Recognition of a response regulator receiver by a nanobody

A glutamate on the last helix of the target, the response regulator receiver from Desulfurispirillum indicum, stood out as a charged residue among largely nonpolar neighbours. The site around it took in that helix, an adjacent strand and the nearby loops, and the binder was a nanobody of 113 residues. All the structures and binding outcomes described here were computed, and none was measured.

Target sequence: MEVEEILKNKSVLIVEDEPLTRQMLARILSFRVGEVIVAANGKEGLELFHSRNPDIILSDLEMPVMNGADMIRAIRQVSPDKPIVVITAFDDDEHLACEADCVLVKPIFKKELLGVLAAVAQKL

Starting nanobody: DVQLVESGGGLVQPGGSLRLSCAASESISRMYMLAWYRQGPGEQRELVAVILRGGGTYYADSVKGRFTISRDNAKNMVYLLMSNLRPEDTAVYYCNRHINGPWGQGTQVTVSS

Predicted complex (target, then binder):
Amino acid sequence: MEVEEILKNKSVLIVEDEPLTRQMLARILSFRVGEVIVAANGKEGLELFHSRNPDIILSDLEMPVMNGADMIRAIRQVSPDKPIVVITAFDDDEHLACEADCVLVKPIFKKELLGVLAAVAQKL
Amino acid sequence: DVQLVESGGGLVQPGGSLRLSCAASESISRMYMLAWYRQGPGEQRELVAVILRGGGTYYADSVKGRFTISRDNAKNMVYLLMSNLRPEDTAVYYCNRHINGPWGQGTQVTVSS
């Protein structure tokens, strides 16, 4: 099954505080998924998770206001199986302890990102 | 630092099969993602297959139905079983946790008619 066929009807919530990175991620996904929803911090991300019920969450960890780890923990309280992919600058054990389904280390490459999103989407 | 060492490449005729192996210096059971990449002559490195800790897999369109990625946590090994090989599969194959490196030496696969 092609990445496009797996993802074409899925909504993805992107949670990323850096505007250029957020825009780049949204651009990568915009013709590959059914809907892109964007948030600039963990608080906004959590609000959109509750109001929009996205199929997949793609989140940075290092964010002001509410960091990604705190947001993920809150989401897991109500949705233990929600597909969550984390982006981080760090590949150490501290960041690997988050409750994500997958962790990607920056910089982000298009084919790797789409491959991971397709892999987590298949558990839906 | 985790070292990932690729092996199992070789010369094979079209239609043949190979199994590539990737040996990790540390436990792979905690690694969220393991993947195979390849770089053909004069080409950019491309993602071939992904296996997630929970078992989800992804394959590039060019290899779907022909390649199978698997992991053996007890042996700290990742495998790529390649079947029905084609000349365009000729490349150096790499195993890694993420695309941005560091990269090992890889293992050469050559499919020649």

Residues were numbered sequentially along each chain, not by an antibody convention. In the starting model the glutamate, target Glu112, met binder Met33 in CDR1, Tyr37 and Leu47 in the framework, and Ile99 in CDR3. CDR2 lay against the same helix, while CDR1 and CDR3 also reached the strand carrying target Cys102, Val103 and Val105.

(1) The first variant was Met33→Lys + Gly56→Glu. Binder Met33 had rested against target Cys102 and Glu112, and Gly56, in CDR2, had only grazed target Ala119. When modelled, the pair appeared to impair binding. No reliable pose emerged. Placing charges beside nonpolar surface may have been costly, but the effects of the two mutations could not be separated.

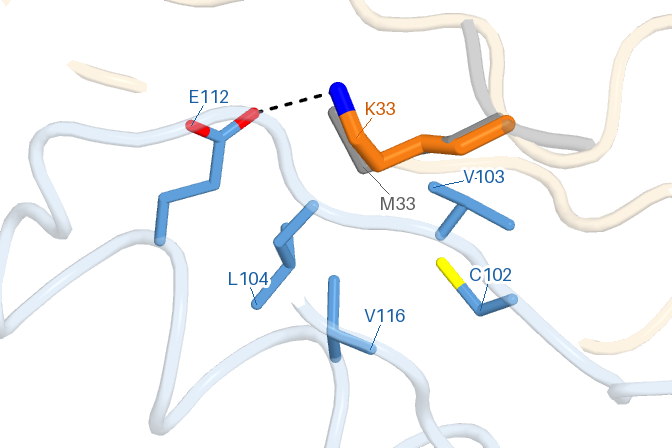
Met33→Lys near target Cys102, Glu112 and Val116, with the old side chain in gray, the new one in orange and target residues in blue. The close-ups each come from a single predicted structure, whose polar contacts are dashed; only those that persist from model to model count as bonds in the text.

(2) Ile99→Leu altered a CDR3 residue that lay against target Phe109 and Glu112 and hydrogen-bonded to the glutamate through its backbone. The computed verdict was a loss relative to the starting design. The variant could not be placed with confidence. Since the two side chains are isomers, the position probably depended on the shape of isoleucine as well as its hydrophobicity.

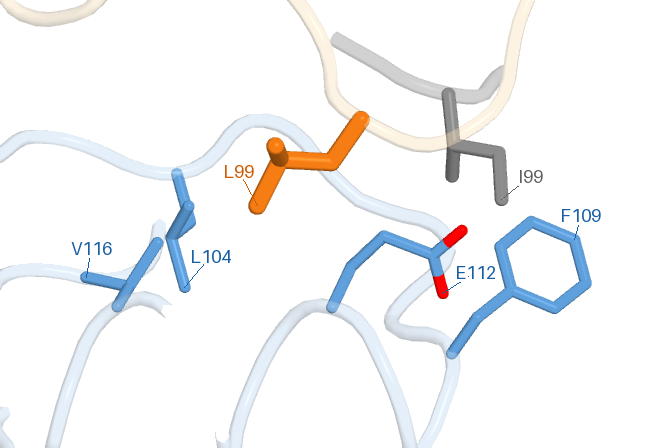
Ile99→Leu with target Leu104, Phe109, Glu112 and Val116.

(3) Thr57→Ile changed a CDR2 residue in marginal contact with target Ala119 and Gln122. The variant was predicted to leave the nanobody far better able to bind, and it became the best design so far. The backbone of Ile57 now formed a hydrogen bond to target Gln122. Isoleucine keeps the β-branching of threonine without the hydroxyl and may have settled the main chain against the helix, although the contacts did not show how.

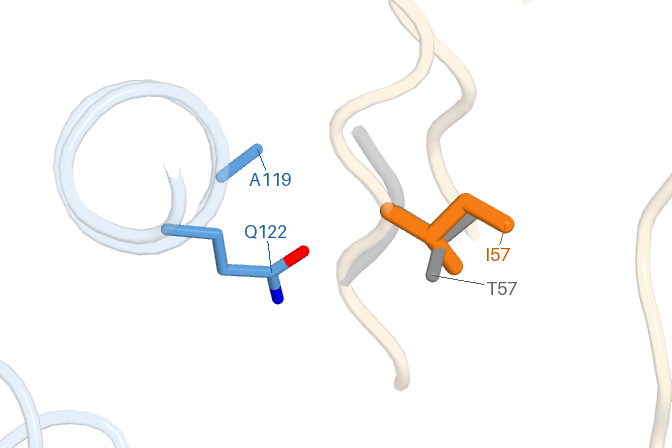
Thr57→Ile beside target Ala119 and Gln122.

(4) Arg30→Tyr + Met33→Tyr placed aromatic rings in CDR1 of the Ile57 design. There, binder Arg30 had no lasting contact, its initial salt bridge to target Asp93 being absent, while Met33 still touched target Cys102 and Glu112. The prediction read as a large loss for binding. It gave no dependable pose. A rigid ring may have fitted poorly where flexible methionine had lain, though neither mutation was tested alone.

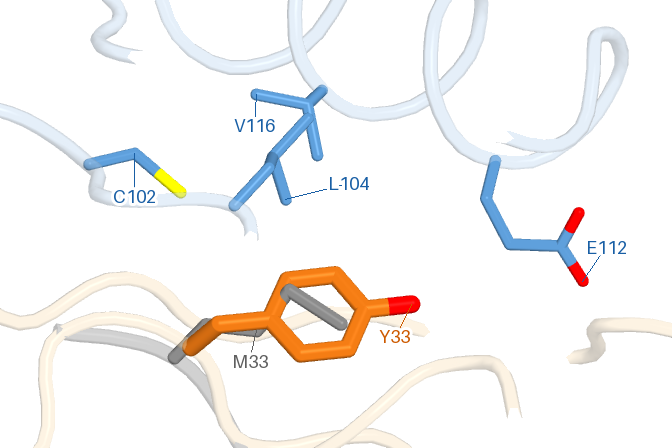
Met33→Tyr with target Cys102, Leu104, Glu112 and Val116.

(5) Tyr32→Asp + Gly56→Tyr changed CDR1 and CDR2 together. Binder Tyr32 had hydrogen-bonded to the backbone of target Cys98 and covered Ala100, Cys102 and Val103, while Gly56 had brushed target Ala119. According to the prediction, the variant bound far worse than the best design so far. Its placement was uncertain. A carboxylate would be a poor match for the nonpolar patch beside target Asp101, but the ring at position 56 could also have contributed.

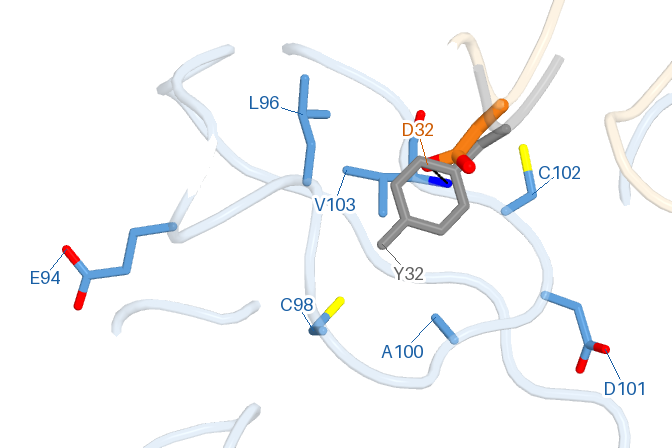
Tyr32→Asp among target Cys98, Ala100, Asp101, Cys102 and Val103.

(6) Leu52→Tyr + Gly56→Met enlarged two CDR2 residues. Binder Leu52 had bridged strand and helix, touching target Cys102, Ala119 and Val120, with Gly56 at the fringe of that patch. In comparison with the best design so far, the variant showed a large loss of predicted affinity. No convincing complex was obtained. Crowding was a plausible cause, though this pair alone could not reveal at which position.

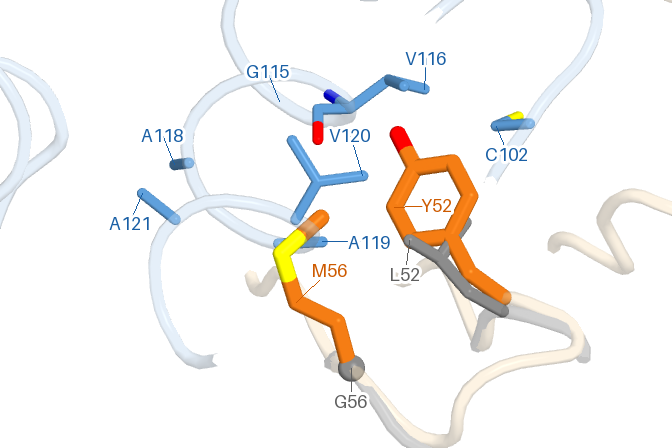
Leu52→Tyr + Gly56→Met laid onto the earlier design's pose, near target Cys102, Val116, Ala119 and Val120.

(7) Leu52→Tyr was next made alone, replacing the same contacts with target Cys102, Ala119 and Val120. As modelled, it appeared to impair binding severely. The pose again remained unresolved. The tyrosine was thus sufficient for a large loss, perhaps because its ring did not fit between strand and helix, and the preceding variant said little about Met56.

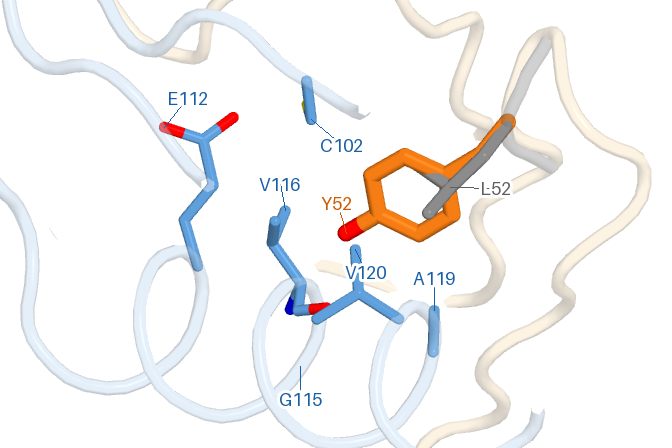
Leu52→Tyr superimposed on the earlier design's pose, with target Cys102, Gly115, Val116, Ala119 and Val120.

(8) Gly56→Leu + Ile99→Glu replaced the glycine bordering target Ala119 and the isoleucine seated on target Phe109 and Glu112. The model's verdict was a large loss. Leu56 reached target Val120 and Lys123. Glu99 touched target Phe109 and Lys111 and kept the backbone hydrogen bond, but brought its negative charge close to Glu112. Binder Leu52 lost target Val120, and binder Asn100 gained contact with target Phe109 while losing its bond to the Val105 backbone. Charge repulsion was a likely contributor, although disturbance of CDR2 could not be excluded.

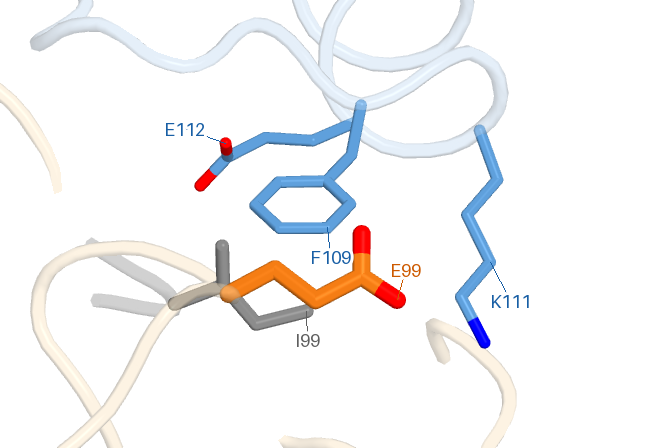
Ile99→Glu with target Phe109, Lys111 and Glu112.

(9) His98→Tyr altered the CDR3 residue that leaned on Val105 of the target strand. The variant was expected to be much less able to bind than the best design so far. It had no well-defined pose, so the cause was unclear, but the longer tyrosine may have exceeded the room available.

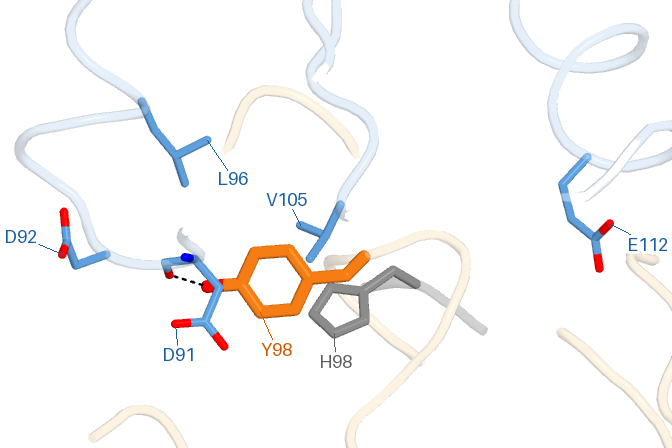
His98→Tyr near target Asp91, Asp92, Leu96 and Val105.

(10) Tyr32→Lys removed the side chain that had bonded to the target Cys98 backbone and covered Ala100, Cys102 and Val103. In the prediction this amounted to little change in binding, and the mutation was not kept. Lys32 hydrogen-bonded to the backbone of target Ala100 and lay against Asp101. Binder Leu47 and His98 gained contacts with target Glu112 and Leu96, respectively, and binder Lys64 formed a salt bridge with target Glu2. Meanwhile, binder Met33 left Glu112, and Ile99 lost both its Phe109 contact and its hydrogen bond. The gains and losses apparently cancelled.

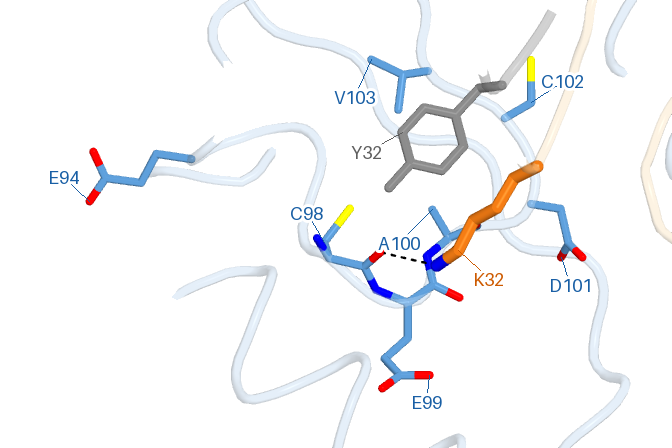
Tyr32→Lys with target Cys98, Ala100, Asp101, Cys102 and Val103.

(11) Tyr58→Glu replaced a CDR2 ring that lay across target Val3 and Gly115. According to the model, the variant bound far worse than the best design so far. No trustworthy arrangement was found. A glycine leaves a flat patch on a helix, which an aromatic ring probably covered much better than a carboxylate could.

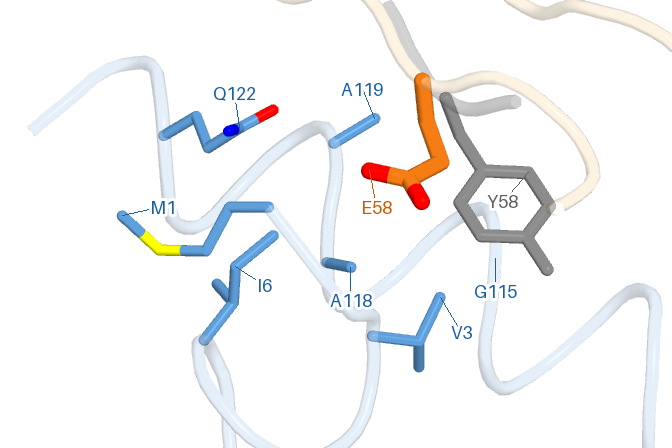
Tyr58→Glu near target Val3, Gly115, Ala118 and Ala119.

(12) Gly56→Asp added a short acidic side chain where the binder had only skimmed target Ala119. Compared with the best design so far, the variant showed a steep fall in computed affinity. Its contacts could not be established. A charge held so near the backbone may have been shielded from water by target Ala119 and Val120 without finding a partner.

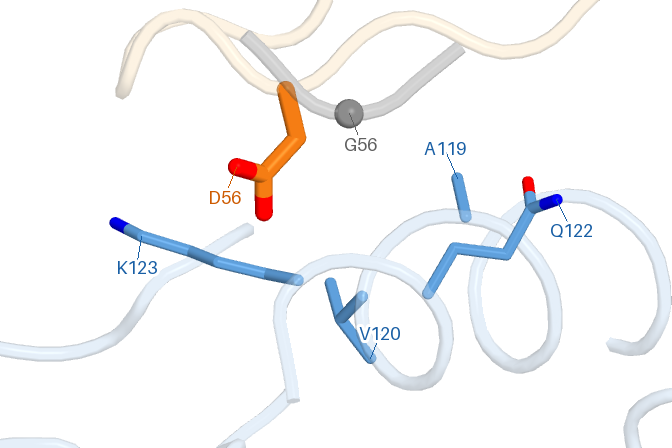
Gly56→Asp with target Ala119, Val120, Gln122 and Lys123.

(13) Tyr32→Arg + Ile57→Leu replaced the ring over target Cys102 and Val103 and the residue bonded to target Gln122. The modelled pair appeared to weaken binding. The nanobody shifted, leaving Arg32 against target Glu99 and Asp101 but near the like charge of target Arg76, and Leu57 without the bond to Gln122. Binder Leu47 reached target Glu112, and binder Ile99 gained a main-chain bond with target Val103 and contact with Leu104. However, binder Met33 and Tyr37 lost their interactions with Glu112, as did Lys64 with target Met1. The new pose seemed a poor exchange, which either mutation might have caused.

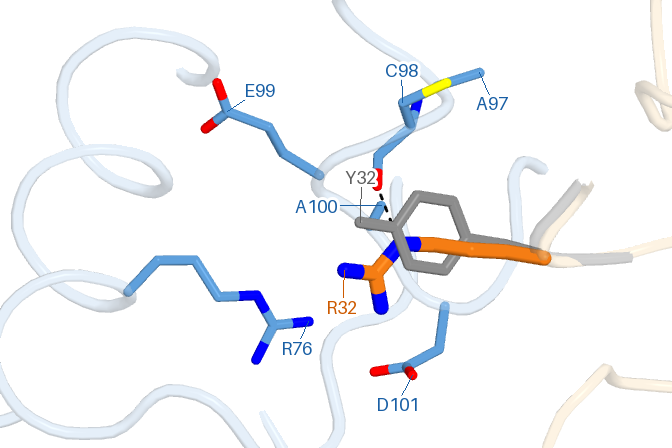
Tyr32→Arg, with the old binder laid onto the new pose, near target Arg76, Glu99 and Asp101.

(14) Tyr32→Arg + Tyr58→Gln removed one ring from target Cys102 and Val103 and another from target Val3 and Gly115. The predicted verdict was a heavy loss. The complex had no settled geometry. Uncovering Gly115 would be consistent with the result for Tyr58→Glu, but the arginine may have shared responsibility.

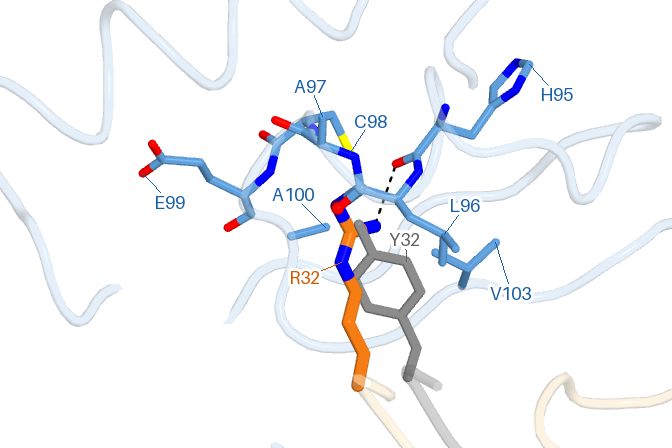
Tyr32→Arg beside target Leu96, Cys98, Glu99, Ala100 and Val103.

(15) Ile57→Ser + Arg97→Met changed the residue whose backbone bonded to target Gln122 and a CDR3 arginine that scarcely reached target Asp91. The variant was predicted to leave the nanobody far less able to bind. No pose was assigned with confidence. Serine lacks the branched bulk that may have supported CDR2, although the part played by Met97 remained unknown.

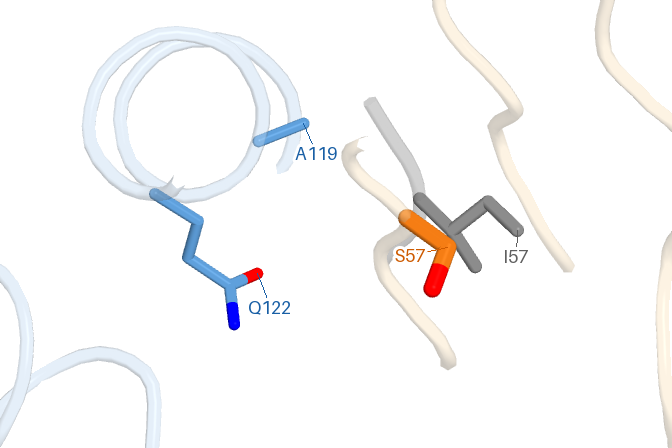
Ile57→Ser with target Ala119 and Gln122.

(16) Asn100→Phe replaced a CDR3 amide that hydrogen-bonded to the backbone of target Val105 and Lys106. On the computed evidence, this was a large loss for binding. The variant's position was indeterminate. A phenyl ring cannot replace those bonds, and it probably left the target's main chain without a polar partner.

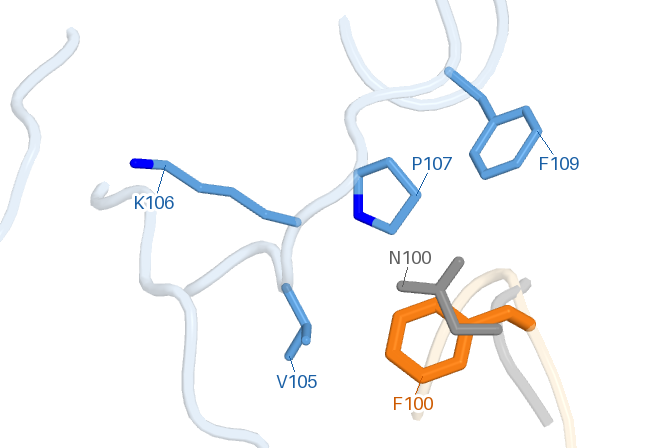
Asn100→Phe laid onto the earlier design's pose, with target Val105, Lys106, Pro107 and Phe109.

(17) Leu52→Phe exchanged the leucine lodged among target Cys102, Ala119 and Val120 for a nonpolar ring. According to the prediction, the variant bound much worse than the best design so far. It yielded no reliable structure. Because phenylalanine fared as tyrosine had, the size or shape of the ring was a likelier obstacle than the hydroxyl.

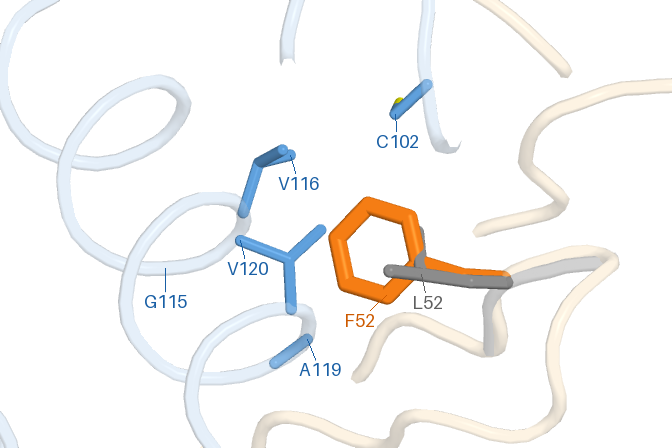
Leu52→Phe superimposed on the earlier design's pose, near target Cys102, Val116, Ala119 and Val120.

(18) Arg30→Lys + Tyr32→Leu changed a CDR1 arginine with no stable partner and the tyrosine that touched target Cys98, Ala100, Cys102 and Val103. In comparison with the Ile57 design, the variant showed a gain in predicted affinity, and it became the best design so far. Lys30 likewise found no regular partner, while Leu32 lay on target Cys102 and Val103 without the bond to Cys98. A compact aliphatic group may have suited this patch, but neither mutation could be credited separately.

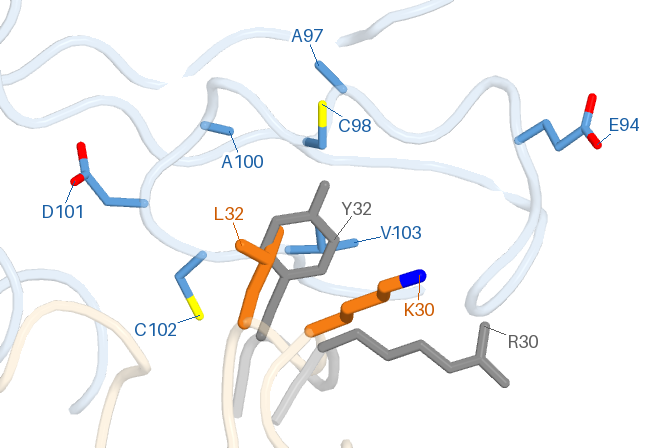
Arg30→Lys + Tyr32→Leu with target Glu94, Cys98, Asp101, Cys102 and Val103.

(19) Gly56→Gln was made in that new design, where the glycine only lightly touched target Ala119 and Gln122. When modelled, it appeared to enhance binding, and it was kept. Gln56 lay along target Ala119, Gln122 and Lys123, and binder Asn100 gained contact with target Phe109. The position therefore had room for a side chain. Glutamine, uncharged and longer than aspartate, could presumably cover the helix while keeping its polar tip in water.

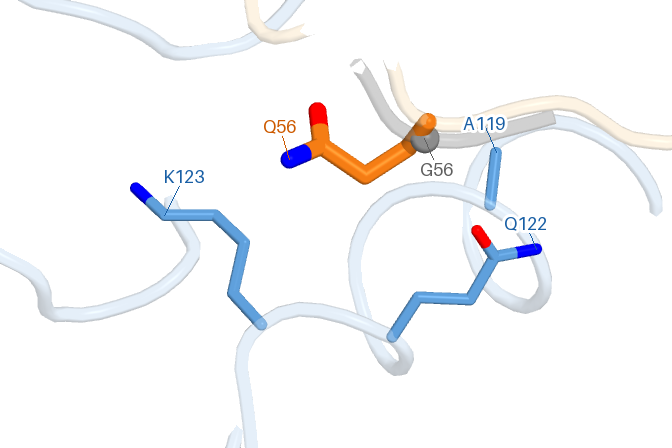
Gly56→Gln beside target Ala119, Gln122 and Lys123.

The best design overall carried Arg30→Lys + Tyr32→Leu + Gly56→Gln + Thr57→Ile. It was predicted to bind far better than the starting nanobody, and its interface was modelled with confidence.

Final nanobody: DVQLVESGGGLVQPGGSLRLSCAASESISKMLMLAWYRQGPGEQRELVAVILRGGQIYYADSVKGRFTISRDNAKNMVYLLMSNLRPEDTAVYYCNRHINGPWGQGTQVTVSS

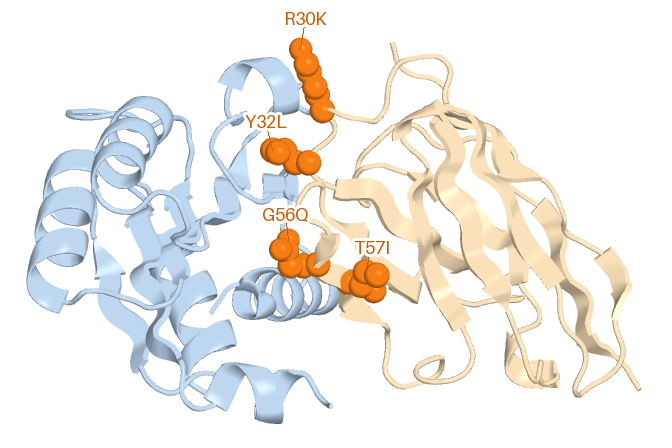
The whole final complex, with the target in pale blue, the binder in pale orange and the side chains that differ from the start as orange spheres.

Along the target's last helix, the predictions favored a closely fitted CDR2 with uncharged side chains at positions 52 and 56 to 58. Leucine suited binder position 52, between strand and helix, and tyrosine suited 58, over target Gly115. Glutamine at 56 extended the contact to target Lys123. Isoleucine at 57, with its backbone bonded to target Gln122, gave the largest predicted gain.

Around target Glu112, the favored design retained flexible Met33, hydrogen-bonding Tyr37 and β-branched Ile99. Binder His98 covered target Val105, and the amide of Asn100 ended up bonded to the backbone of target Val105 and Pro107. Position 32 was more tolerant: lysine was neutral, and leucine on the target strand was favored in combination with Lys30.

The predictions argued against aromatic rings at binder positions 52 and 100, tyrosine at 98, leucine at 99, aspartate at 56 and glutamate at 58. Paired mutations suggested, less firmly, avoiding lysine or tyrosine at 33 and an acid at 99, next to target Glu112. On the whole, they favored preserving the shapes of the central side chains and adding uncharged contact near the end of the helix.